# Antibody variants against acylphosphatase

The target is acylphosphatase: MSAARRLKSVDYEVFGRVQGVCFRMYTEDEARKIGVVGWVKNTSKGTVTGQVQGPEEKVNSMMSWLSKVGSPSSRIDRTNFSNEKIISQLDYSNFSIRY

The starting antibody Fv, numbered sequentially along each chain: VH: EVQLVESGGGLVQPGGSLRLSCAASGFPSDFSYGNWVRQAPGKGLEWVGEIEIKPAGYTTHYAESVKGRFTISRDDSKNSLYLQMNSLKTEDTAVYYCARLYNEPIPSTNGYIRTIPWGQGTTVTVSS VL: DIVMTQTPLSLSVTPGQPASISCKSSQSLVLSNGYSLLNWVLQKPGQSPQRLIYEASNRVSGVPDRFSGSGSGTDFTLKISRVEAEDVGVYYCMQDLNYLTFGQGTKLEIK

Predicted starting complex, target first:
């Protein structure tokens, strides 16, 4: 058995040209590559929001991607994070797109 | 320490060519959008063009006044941004600045916001 | 292209007096839920440009609180509550919503 790792949960909202650019699909793909769980959705105000959970280092990597990279056709102007906390167990088994 | 250092400016005749470089240090320059901005003597700031990041395919965009004559490129392994200027005209005489746009965490929140460091500029003079 | 129009183009101010600079954009600069991507930049004599205000109203760290930005959408204002000698230079508004474009500049001088 591996030693227990610190798990982190964070909510996010991404601003910019982030809808109509396959952002959710690329977010799901990146989350699976990094090894984090959670969800992503478009909002009615034109942003992308969601939650990321996993080992703290992996969540930090996903937060960096959500702030600096995004999908190829996107342009991120600002990313906000909230409800950042250490958690005892994951709330999700995968990373999914919500509608 | 964030630094952007332009080089390669000089005197060139109309119709000539010149290549400018901008070396970056002190920040993750490979995740920054690379921009050139110029300032003619006694005039205001004018955007020249931008190159996007690698995941965006290094796509370039130019001001109409320089399209077809100027080419922006980058080498992320050298943290460097380049401006190739061909078919130079006297109206291209200016100080050329590089500016990088990247998102950085702000200390008071868990948010990332745009940061725009500027270089010191390099002077290009086009005259016969 | 987004065109930025600045007024006035020149100000001569007695030390300790207020100053106000207006900037209008040809298109809304509102990011998709209320943030305006409008910056105020100062170029002091012989220096490269430096950013004072981002997102229309937020001061960059280290910028004195006598500088304040306001406005949203297409109409923006920079105010200096009490002008000091070190405030001389050329002030530009700059949008970063669609590449970068700049106002014409406002030269601030001490009288």
């Amino acid at each position: 058995m591996s030693a227990a790792r610190r798990l982190k949960s964070v909510d996010y909202e991404v601003f910019g040209r982030v809808q109509g650019v396959c952002f959710r699909m690329y977010t799901e793909d990146e989350a699976r590559k990094i090894g984090v769980v959670g969800w992503v959705k478009n909002t009615s105000k034109g942003t992308v929001t969601g939650q990321v959970q996993g080992p703290e280092e992996k969540v930090n990597s996903m937060m960096s991607w959500l702030s600096k990279v995004g999908s190829p056709s996107s342009r991120i102007d600002r990313t906000n994070f909230s409800n950042e906390k250490i958690i005892s167990q994951l709330d999700y088994s995968n990373f999914s797109i919500r509608y | 320490e964030v630094q952007l250092v332009e080089s390669g400016g000089g005197l060139v005749q109309p119709g000539g060519s010149l290549r400018l470089s901008c070396a970056a240090s002190g920040f993750p320059s490979d995740f920054s959008y690379g921009n050139w901005v110029r300032q003619a003597p006694g005039k205001g700031l004018e955007w020249v063009g931008e190159i996007e990041i690698k995941p965006a395919g290094y796509t370039t965009h130019y001001a109409e006044s320089v399209k077809g004559r100027f080419t922006i490129s980058r080498d992320d392994s050298k943290n460097s941004l380049y401006l190739q200027m061909n078919s130079l005209k006297t109206e291209d005489t200016a100080v050329y600045y590089c500016a990088r746009l990247y998102n950085e965490p702000i200390p008071s929140t868990n948010g990332y916001i745009r940061t725009i460091p500027w270089g010191q500029g390099t002077t290009v003079t086009v005259s016969s | 292209d987004i065109v930025m129009t600045q007024t006035p183009l020149s100000l001569s101010v007695t030390p300790g007096q207020p100053a106000s600079i207006s900037c209008k954009s040809s298109q809304s600069l509102v990011l998709s839920n209320g943030y305006s991507l409008l910056n105020w930049v100062l170029q002091k004599p012989g220096q490269s440009p430096q950013r004072l205000i981002y997102e229309a109203s937020n001061r960059v760290s280290g910028v004195p609180d006598r500088f304040s930005g306001s406005g949203s959408g297409t109409d923006f204002t920079l105010k200096i509550s009490r002008v000091e000698a070190e405030d001389v230079g050329v002030y530009y508004c700059m949008q970063d919503l669609n590449y970068l474009t700049f106002g014409q500049g406002t030269k601030l001088e001490i009288k």

All structures and binding effects described here are computed predictions, not experimental findings.

## Heavy-chain Asn103Ser with light-chain Tyr35Ile/Glu55Asp

Problem: Would heavy-chain Asn103Ser with light-chain Tyr35Ile/Glu55Asp be a step backward for this binder?

Solution: Yes, predicted binding worsens sharply, so the starting design remains the incumbent, the best so far. Heavy-chain Asn103 hydrogen-bonds to the backbone of target Ser67 and Ile76. Light-chain Tyr35 rests against target Phe15 and Arg78, and light-chain Glu55 forms a salt bridge with that arginine. The variant has no reliable pose. Its smaller side chains may fall short of these partners, but the loss cannot be assigned to one edit.

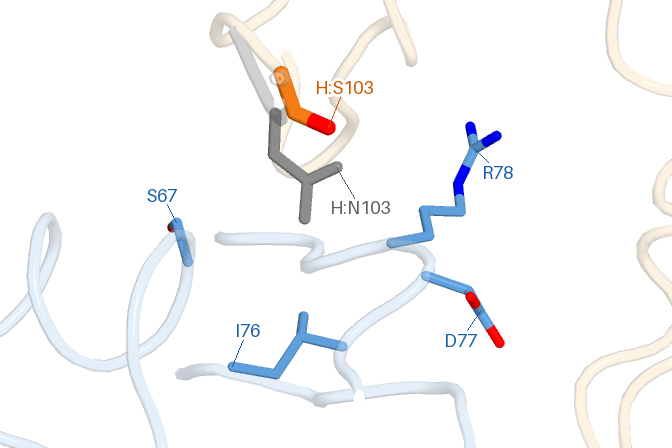
Heavy-chain Asn103Ser is overlaid on the earlier pose, with the old side chain gray, the new one orange, and target Ser67, Ile76, Asp77 and Arg78 blue. Throughout, dashed lines are the polar contacts of just the one model drawn; the description keeps to bonds found in a majority of the models.

## Light-chain Glu55Ala

Problem: Is the light-chain Glu55Ala variant a poorer binder than the incumbent?

Solution: Yes, it is predicted to be much poorer, and it is set aside. This CDR-L2 glutamate pairs with target Arg78, whereas alanine has neither the charge nor the reach to do so. With this edit alone the binder can no longer be placed confidently, suggesting that the salt bridge is an important anchor.

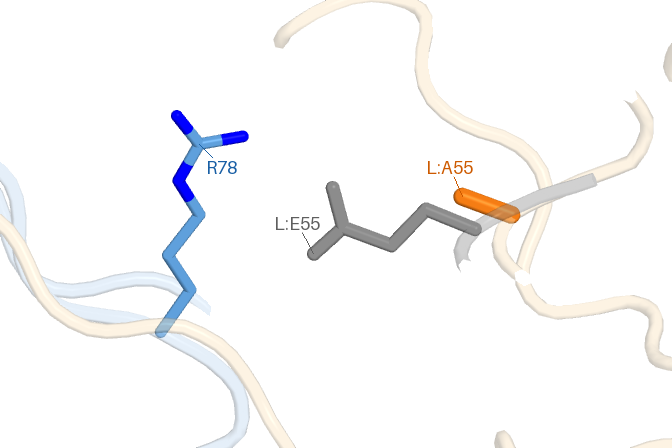
Light-chain Glu55Ala is shown with target Arg78.

## Heavy-chain Glu52Tyr

Problem: What's the binding verdict on heavy-chain Glu52Tyr?

Solution: Unfavorable: much weaker predicted binding, so the incumbent stays. This CDR-H2 glutamate only grazes target Arg75, yet the variant has no dependable pose. So slight a contact does not explain the loss, though the negative charge may help near the arginine, or the tyrosine ring may not fit.

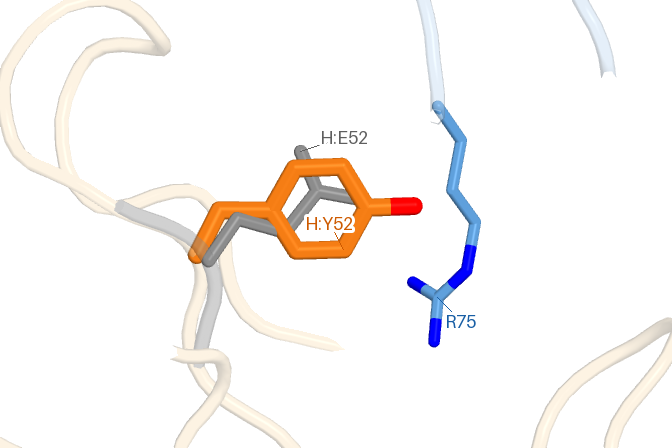
Heavy-chain Glu52Tyr is overlaid on the earlier pose beside target Arg75.

## Heavy-chain Glu50Tyr/Ile113Tyr with light-chain Tyr35Glu

Problem: Could heavy-chain Glu50Tyr/Ile113Tyr with light-chain Tyr35Glu give the binder a tighter hold?

Solution: No, the modelled hold is far looser, and the edits are dropped. In the incumbent, heavy-chain Glu50 forms a salt bridge with target Arg75, heavy-chain Ile113 brushes target Arg78, and light-chain Tyr35 lies against target Phe15 and Arg78. No convincing complex emerges for the variant. The lost charge pair, the added heavy-chain bulk and the missing light-chain ring could each contribute.

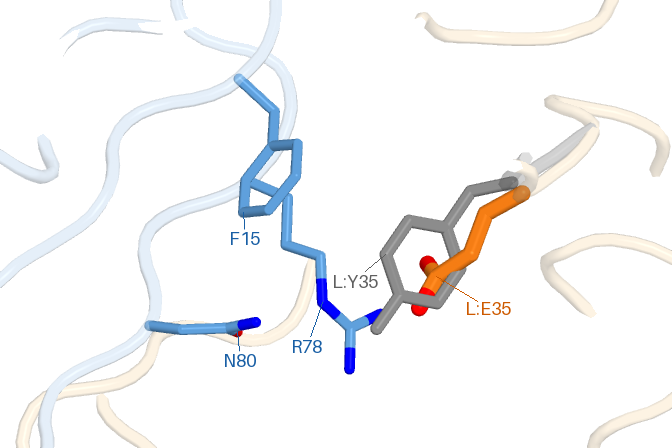
Light-chain Tyr35Glu is overlaid on the earlier pose with target Phe15, Arg78 and Asn80.

## Heavy-chain Phe31Ile with light-chain Asn33Asp/Leu37Asn

Problem: I'm deciding whether to order heavy-chain Phe31Ile with light-chain Asn33Asp/Leu37Asn. Does it bind better or worse than the incumbent?

Solution: Worse; predicted binding drops steeply, and the incumbent stands. Heavy-chain Phe31 sits against Lys68 and Val69 of a target helix. Light-chain Asn33 meets target Phe15 and Lys45, while light-chain Leu37 meets target Asp77. Replacing the ring and the leucine may weaken packing, but the variant's placement is uncertain and the edits are not separated here.

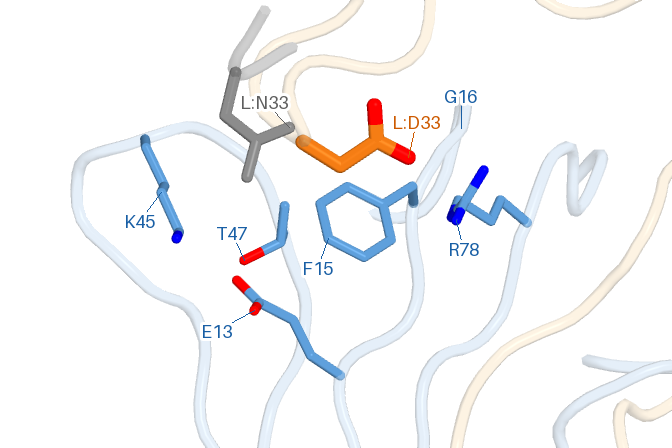
Light-chain Asn33Asp is overlaid on the earlier pose among target residues including Phe15 and Lys45.

## Heavy-chain Ala56Lys

Problem: Quick sanity check on heavy-chain Ala56Lys: gain, loss, or wash?

Solution: A large predicted gain, making this variant the incumbent. Alanine at this CDR-H2 position scarcely reaches target Pro72. Lysine lies along that proline and hydrogen-bonds to the backbone of target Val69, Ser71 and Ser74, as well as the Ser74 side chain. Its long, flexible arm probably delivers the ammonium group into a cluster of oxygen atoms. This apparently outweighs the loss of packing between light-chain Leu31 and target Phe15.

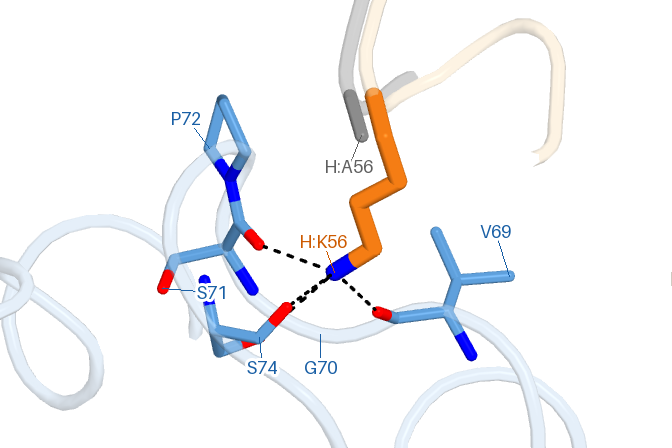
Heavy-chain Ala56Lys is shown with target Val69, Gly70, Ser71, Pro72 and Ser74.

## Heavy-chain Arg114Tyr

Problem: Would heavy-chain Arg114Tyr be a step backward?

Solution: Yes, computed binding worsens greatly, and the edit is not kept. This CDR-H3 arginine forms a salt bridge with target Asp77 and hydrogen-bonds to the backbone of target Ile76, although it sits near the like charge of target Arg75. With tyrosine there is no trustworthy pose. Losing the partner for the aspartate seems to cost more than any relief from repulsion returns.

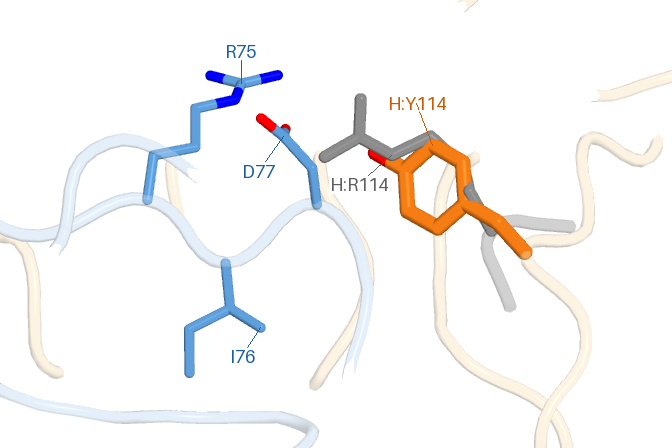
Heavy-chain Arg114Tyr is overlaid on the earlier pose with target Arg75, Ile76 and Asp77.

## Heavy-chain Gly111Thr

Problem: Is the heavy-chain Gly111Thr variant a poorer binder than the incumbent?

Solution: No, it is predicted to be a better binder and becomes the incumbent. The CDR-H3 glycine only skims target Thr79, Asn80 and Phe81, whereas threonine packs against target Arg78. Heavy-chain Asn110 also gains packing with target Phe81. In exchange, heavy-chain Tyr112 stops packing against target Lys68, and light-chain Tyr35 loses a hydrogen bond to target Asn80. The branched side chain may both add contact surface and steady the loop along the target strand.

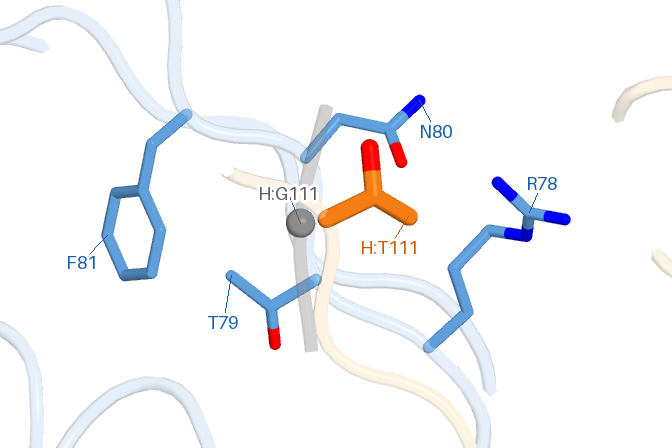
Heavy-chain Gly111Thr is shown with target Arg78, Thr79, Asn80 and Phe81.

## Heavy-chain Thr111Tyr with light-chain Leu31Thr/Tyr35Asp

Problem: What's the binding verdict on heavy-chain Thr111Tyr with light-chain Leu31Thr/Tyr35Asp?

Solution: Unfavorable: far weaker modelled binding, so the incumbent is unchanged. Heavy-chain residue 111 shifts its packing from target Arg78 to Asn80. Light-chain residue 31 gives up packing against target Gly16 and Asp77, and light-chain Asp35 forms a salt bridge with target Arg78 in place of tyrosine's packing and hydrogen bond. Elsewhere, light-chain Asn33 gains contacts with target Gly16 and Thr47, while heavy-chain Arg114 loses packing with target Asp77. The new contacts apparently cannot repay the lost ones, though no single edit can be blamed.

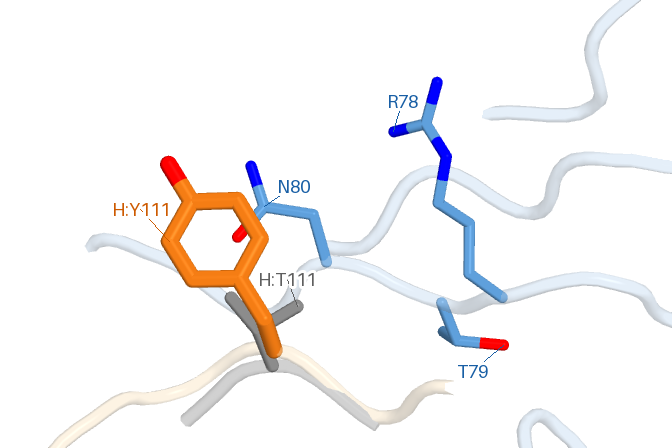
Heavy-chain Thr111Tyr is shown with target Arg78, Thr79 and Asn80.

## Heavy-chain Lys56Arg with light-chain Tyr35Lys/Leu37Asp

Problem: Could heavy-chain Lys56Arg with light-chain Tyr35Lys/Leu37Asp tighten the hold on the target?

Solution: No, a much looser hold is predicted, and the variant is discarded. It has no reliable pose, so explanations rest on the old contacts. Arginine's broad tip may not fit the target loop that heavy-chain Lys56 binds. Light-chain Lys35 would put a positive charge where tyrosine meets target Arg78, and light-chain Asp37 a negative one where leucine meets target Asp77. Any of these could be responsible.

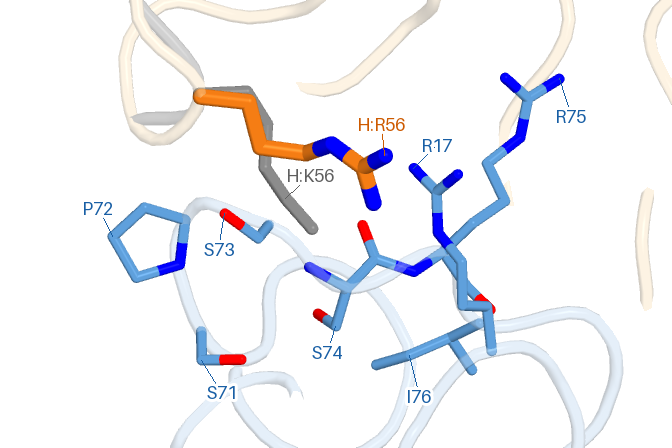
Heavy-chain Lys56Arg is overlaid on the earlier pose among target residues including Ser71, Pro72 and Ser74.

## Heavy-chain Tyr112Leu

Problem: I'm considering ordering heavy-chain Tyr112Leu. Does it bind better or worse than the incumbent?

Solution: Worse; binding is expected to drop, so tyrosine stays. Both residues pack against target Ser67 and Phe81 and pair backbone to backbone with target Thr79. Nearby, heavy-chain Thr111 gains a hydrogen bond to target Asn80, and heavy-chain Arg114 loses packing with target Asp77. These contacts do not clearly explain the drop, but a flat aromatic ring may fill the site better than leucine.

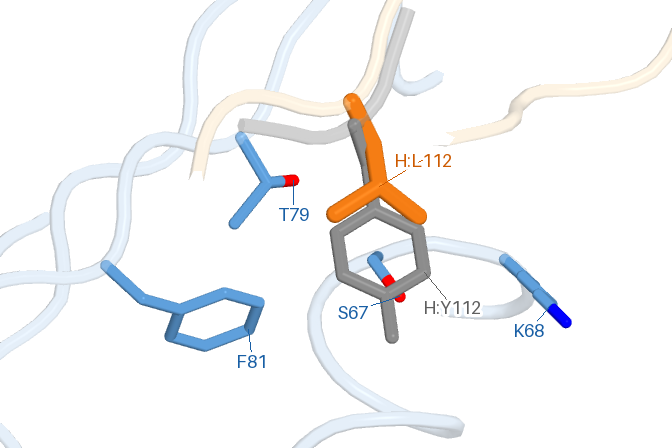
Heavy-chain Tyr112Leu is shown with target Ser67, Lys68, Thr79 and Phe81.

## Heavy-chain Arg114Asn

Problem: Quick check on heavy-chain Arg114Asn: gain, loss, or wash?

Solution: A large predicted loss, leaving the incumbent in place. Short, neutral asparagine hardly reaches target Ile76 and Asp77, giving up arginine's hydrogen bond, packing and salt bridge. Light-chain Leu31 also loses its packing with that aspartate, although heavy-chain Thr111 gains a hydrogen bond to target Asn80. Together with the tyrosine variant, this suggests that the position needs a long, positive side chain.

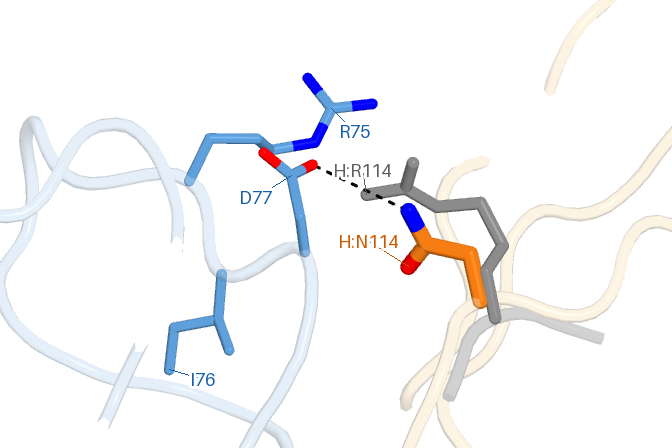
Heavy-chain Arg114Asn is shown with target Arg75, Ile76 and Asp77.

## Heavy-chain Pro28Asp/Ile113Val/Arg114Lys

Problem: Would heavy-chain Pro28Asp/Ile113Val/Arg114Lys be a step backward?

Solution: No, it is a predicted step forward, and all three edits enter the incumbent. Heavy-chain Lys114 keeps the salt bridge and packing with target Asp77, while shedding both the hydrogen bond to target Ile76 and the close approach to target Arg75. Heavy-chain Val113 packs against target Arg78 as isoleucine does, though heavy-chain Thr111 no longer does so. Heavy-chain residue 28 has no lasting target contact in either form. Reduced charge repulsion is a plausible reason, but the gain belongs to the combination.

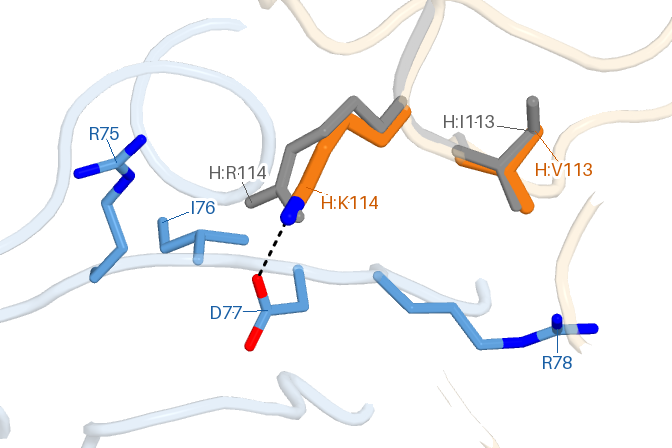
Heavy-chain Ile113Val/Arg114Lys is shown with target Arg75, Ile76, Asp77 and Arg78.

## Heavy-chain Phe31Trp

Problem: Is the heavy-chain Phe31Trp variant a poorer binder than the incumbent?

Solution: No, it is modelled as a roughly equivalent binder, and phenylalanine is retained. Either CDR-H1 ring rests on target Lys68 and Val69. Tryptophan finds no new partner, suggesting that the smaller ring already covers the useful surface.

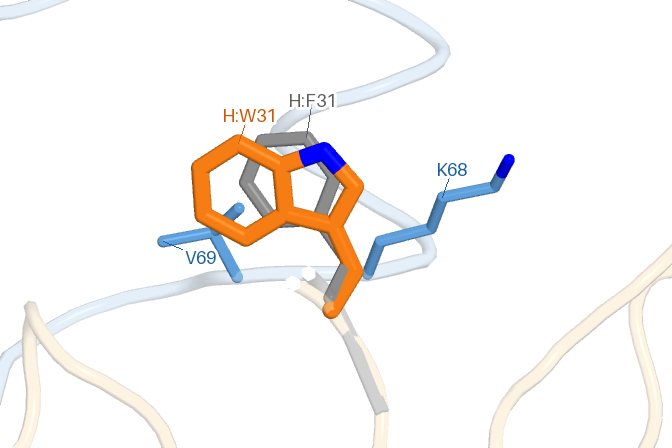
Heavy-chain Phe31Trp is shown with target Lys68 and Val69.

## Light-chain Asn33Asp

Problem: What's the binding verdict on light-chain Asn33Asp alone?

Solution: Indifferent: no real predicted change, so the incumbent stays. Aspartate loses asparagine's contact with target Phe15, while neighboring light-chain Ser32 shifts its packing from target Gly46 to Phe15, perhaps compensating. This hints that heavy-chain Phe31Ile, light-chain Leu37Asn or both drove the earlier combined loss, although the surrounding design now differs.

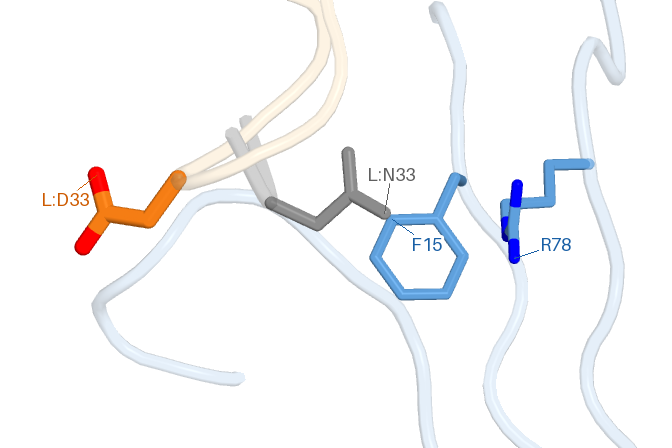
Light-chain Asn33Asp is shown with target Phe15 and Arg78.

## Light-chain Asn33Gly

Problem: Could light-chain Asn33Gly give the binder a tighter hold?

Solution: No, the computed hold stays similar, and the edit is not adopted. Asparagine lies against target Phe15, whereas glycine makes only glancing contact with target Phe15 and Lys45. Since removing it changes so little, this CDR-L1 side chain seems dispensable.

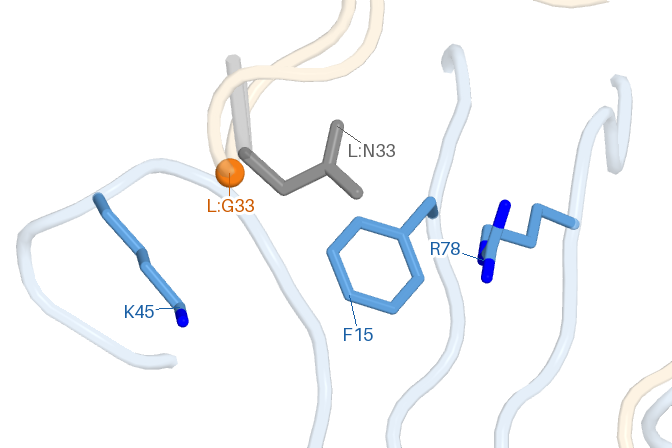
Light-chain Asn33Gly is shown with target Phe15, Lys45 and Arg78.

## Heavy-chain Pro55Glu

Problem: I'm deciding whether to order heavy-chain Pro55Glu. Does it bind better or worse than the incumbent?

Solution: Neither, predicted binding is about the same, and proline stays. Both residues touch target Val69 from CDR-H2. Glutamate's carbon stem may stand in for the proline ring, while its charge forms no salt bridge with the target.

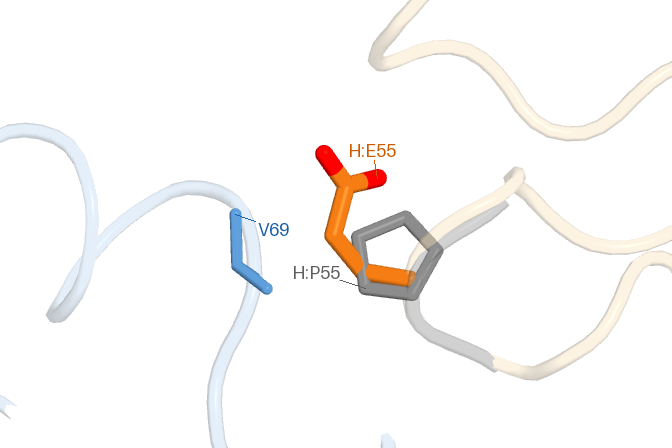
Heavy-chain Pro55Glu is shown with target Val69.

## Heavy-chain Pro28Asp/Ala56Lys/Gly111Thr/Ile113Val/Arg114Lys

The best design overall carries these heavy-chain edits and an unchanged light chain. It is predicted to bind far better than the start, with a confidently modelled interface.

Its sequence is: VH: EVQLVESGGGLVQPGGSLRLSCAASGFDSDFSYGNWVRQAPGKGLEWVGEIEIKPKGYTTHYAESVKGRFTISRDDSKNSLYLQMNSLKTEDTAVYYCARLYNEPIPSTNTYVKTIPWGQGTTVTVSS VL: DIVMTQTPLSLSVTPGQPASISCKSSQSLVLSNGYSLLNWVLQKPGQSPQRLIYEASNRVSGVPDRFSGSGSGTDFTLKISRVEAEDVGVYYCMQDLNYLTFGQGTKLEIK

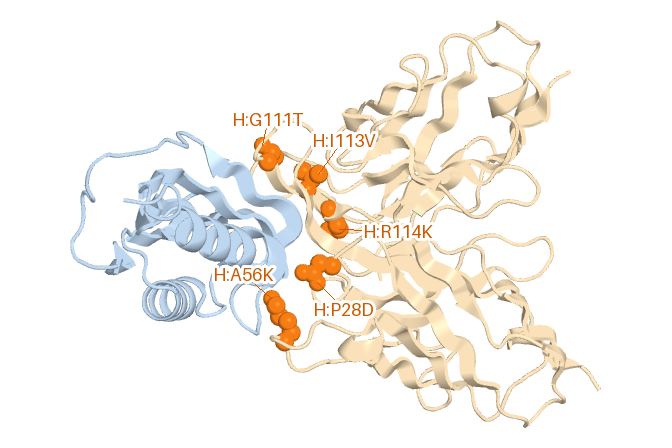
The final complex shows the target in pale blue and the binder in pale orange, with side chains that differ from the start as orange spheres.

The predictions favor a binder that complements the alternating charges along the target strand: heavy-chain Glu50 opposite target Arg75, lysine or arginine at heavy-chain 114 opposite target Asp77, and light-chain Glu55 opposite target Arg78. They also favor lysine at heavy-chain 56 to bind the backbone around target Pro72, threonine over glycine at heavy-chain 111, and tyrosine over leucine at heavy-chain 112, against target Ser67 and Phe81.

Heavy-chain Asn103 and light-chain Leu31, Tyr35 and Leu37 supply hydrogen bonds or packing that look worth keeping, although they, like heavy-chain Glu50, are changed only in combinations. There is more latitude at light-chain 33 and heavy-chain 55, and either tested aromatic ring serves at heavy-chain 31.

The predictions disfavor neutralizing the salt-bridge partners or putting tyrosine at heavy-chain 52. Less certainly, they also argue against trading light-chain packing residues for charged ones beside target Asp77 and Arg78.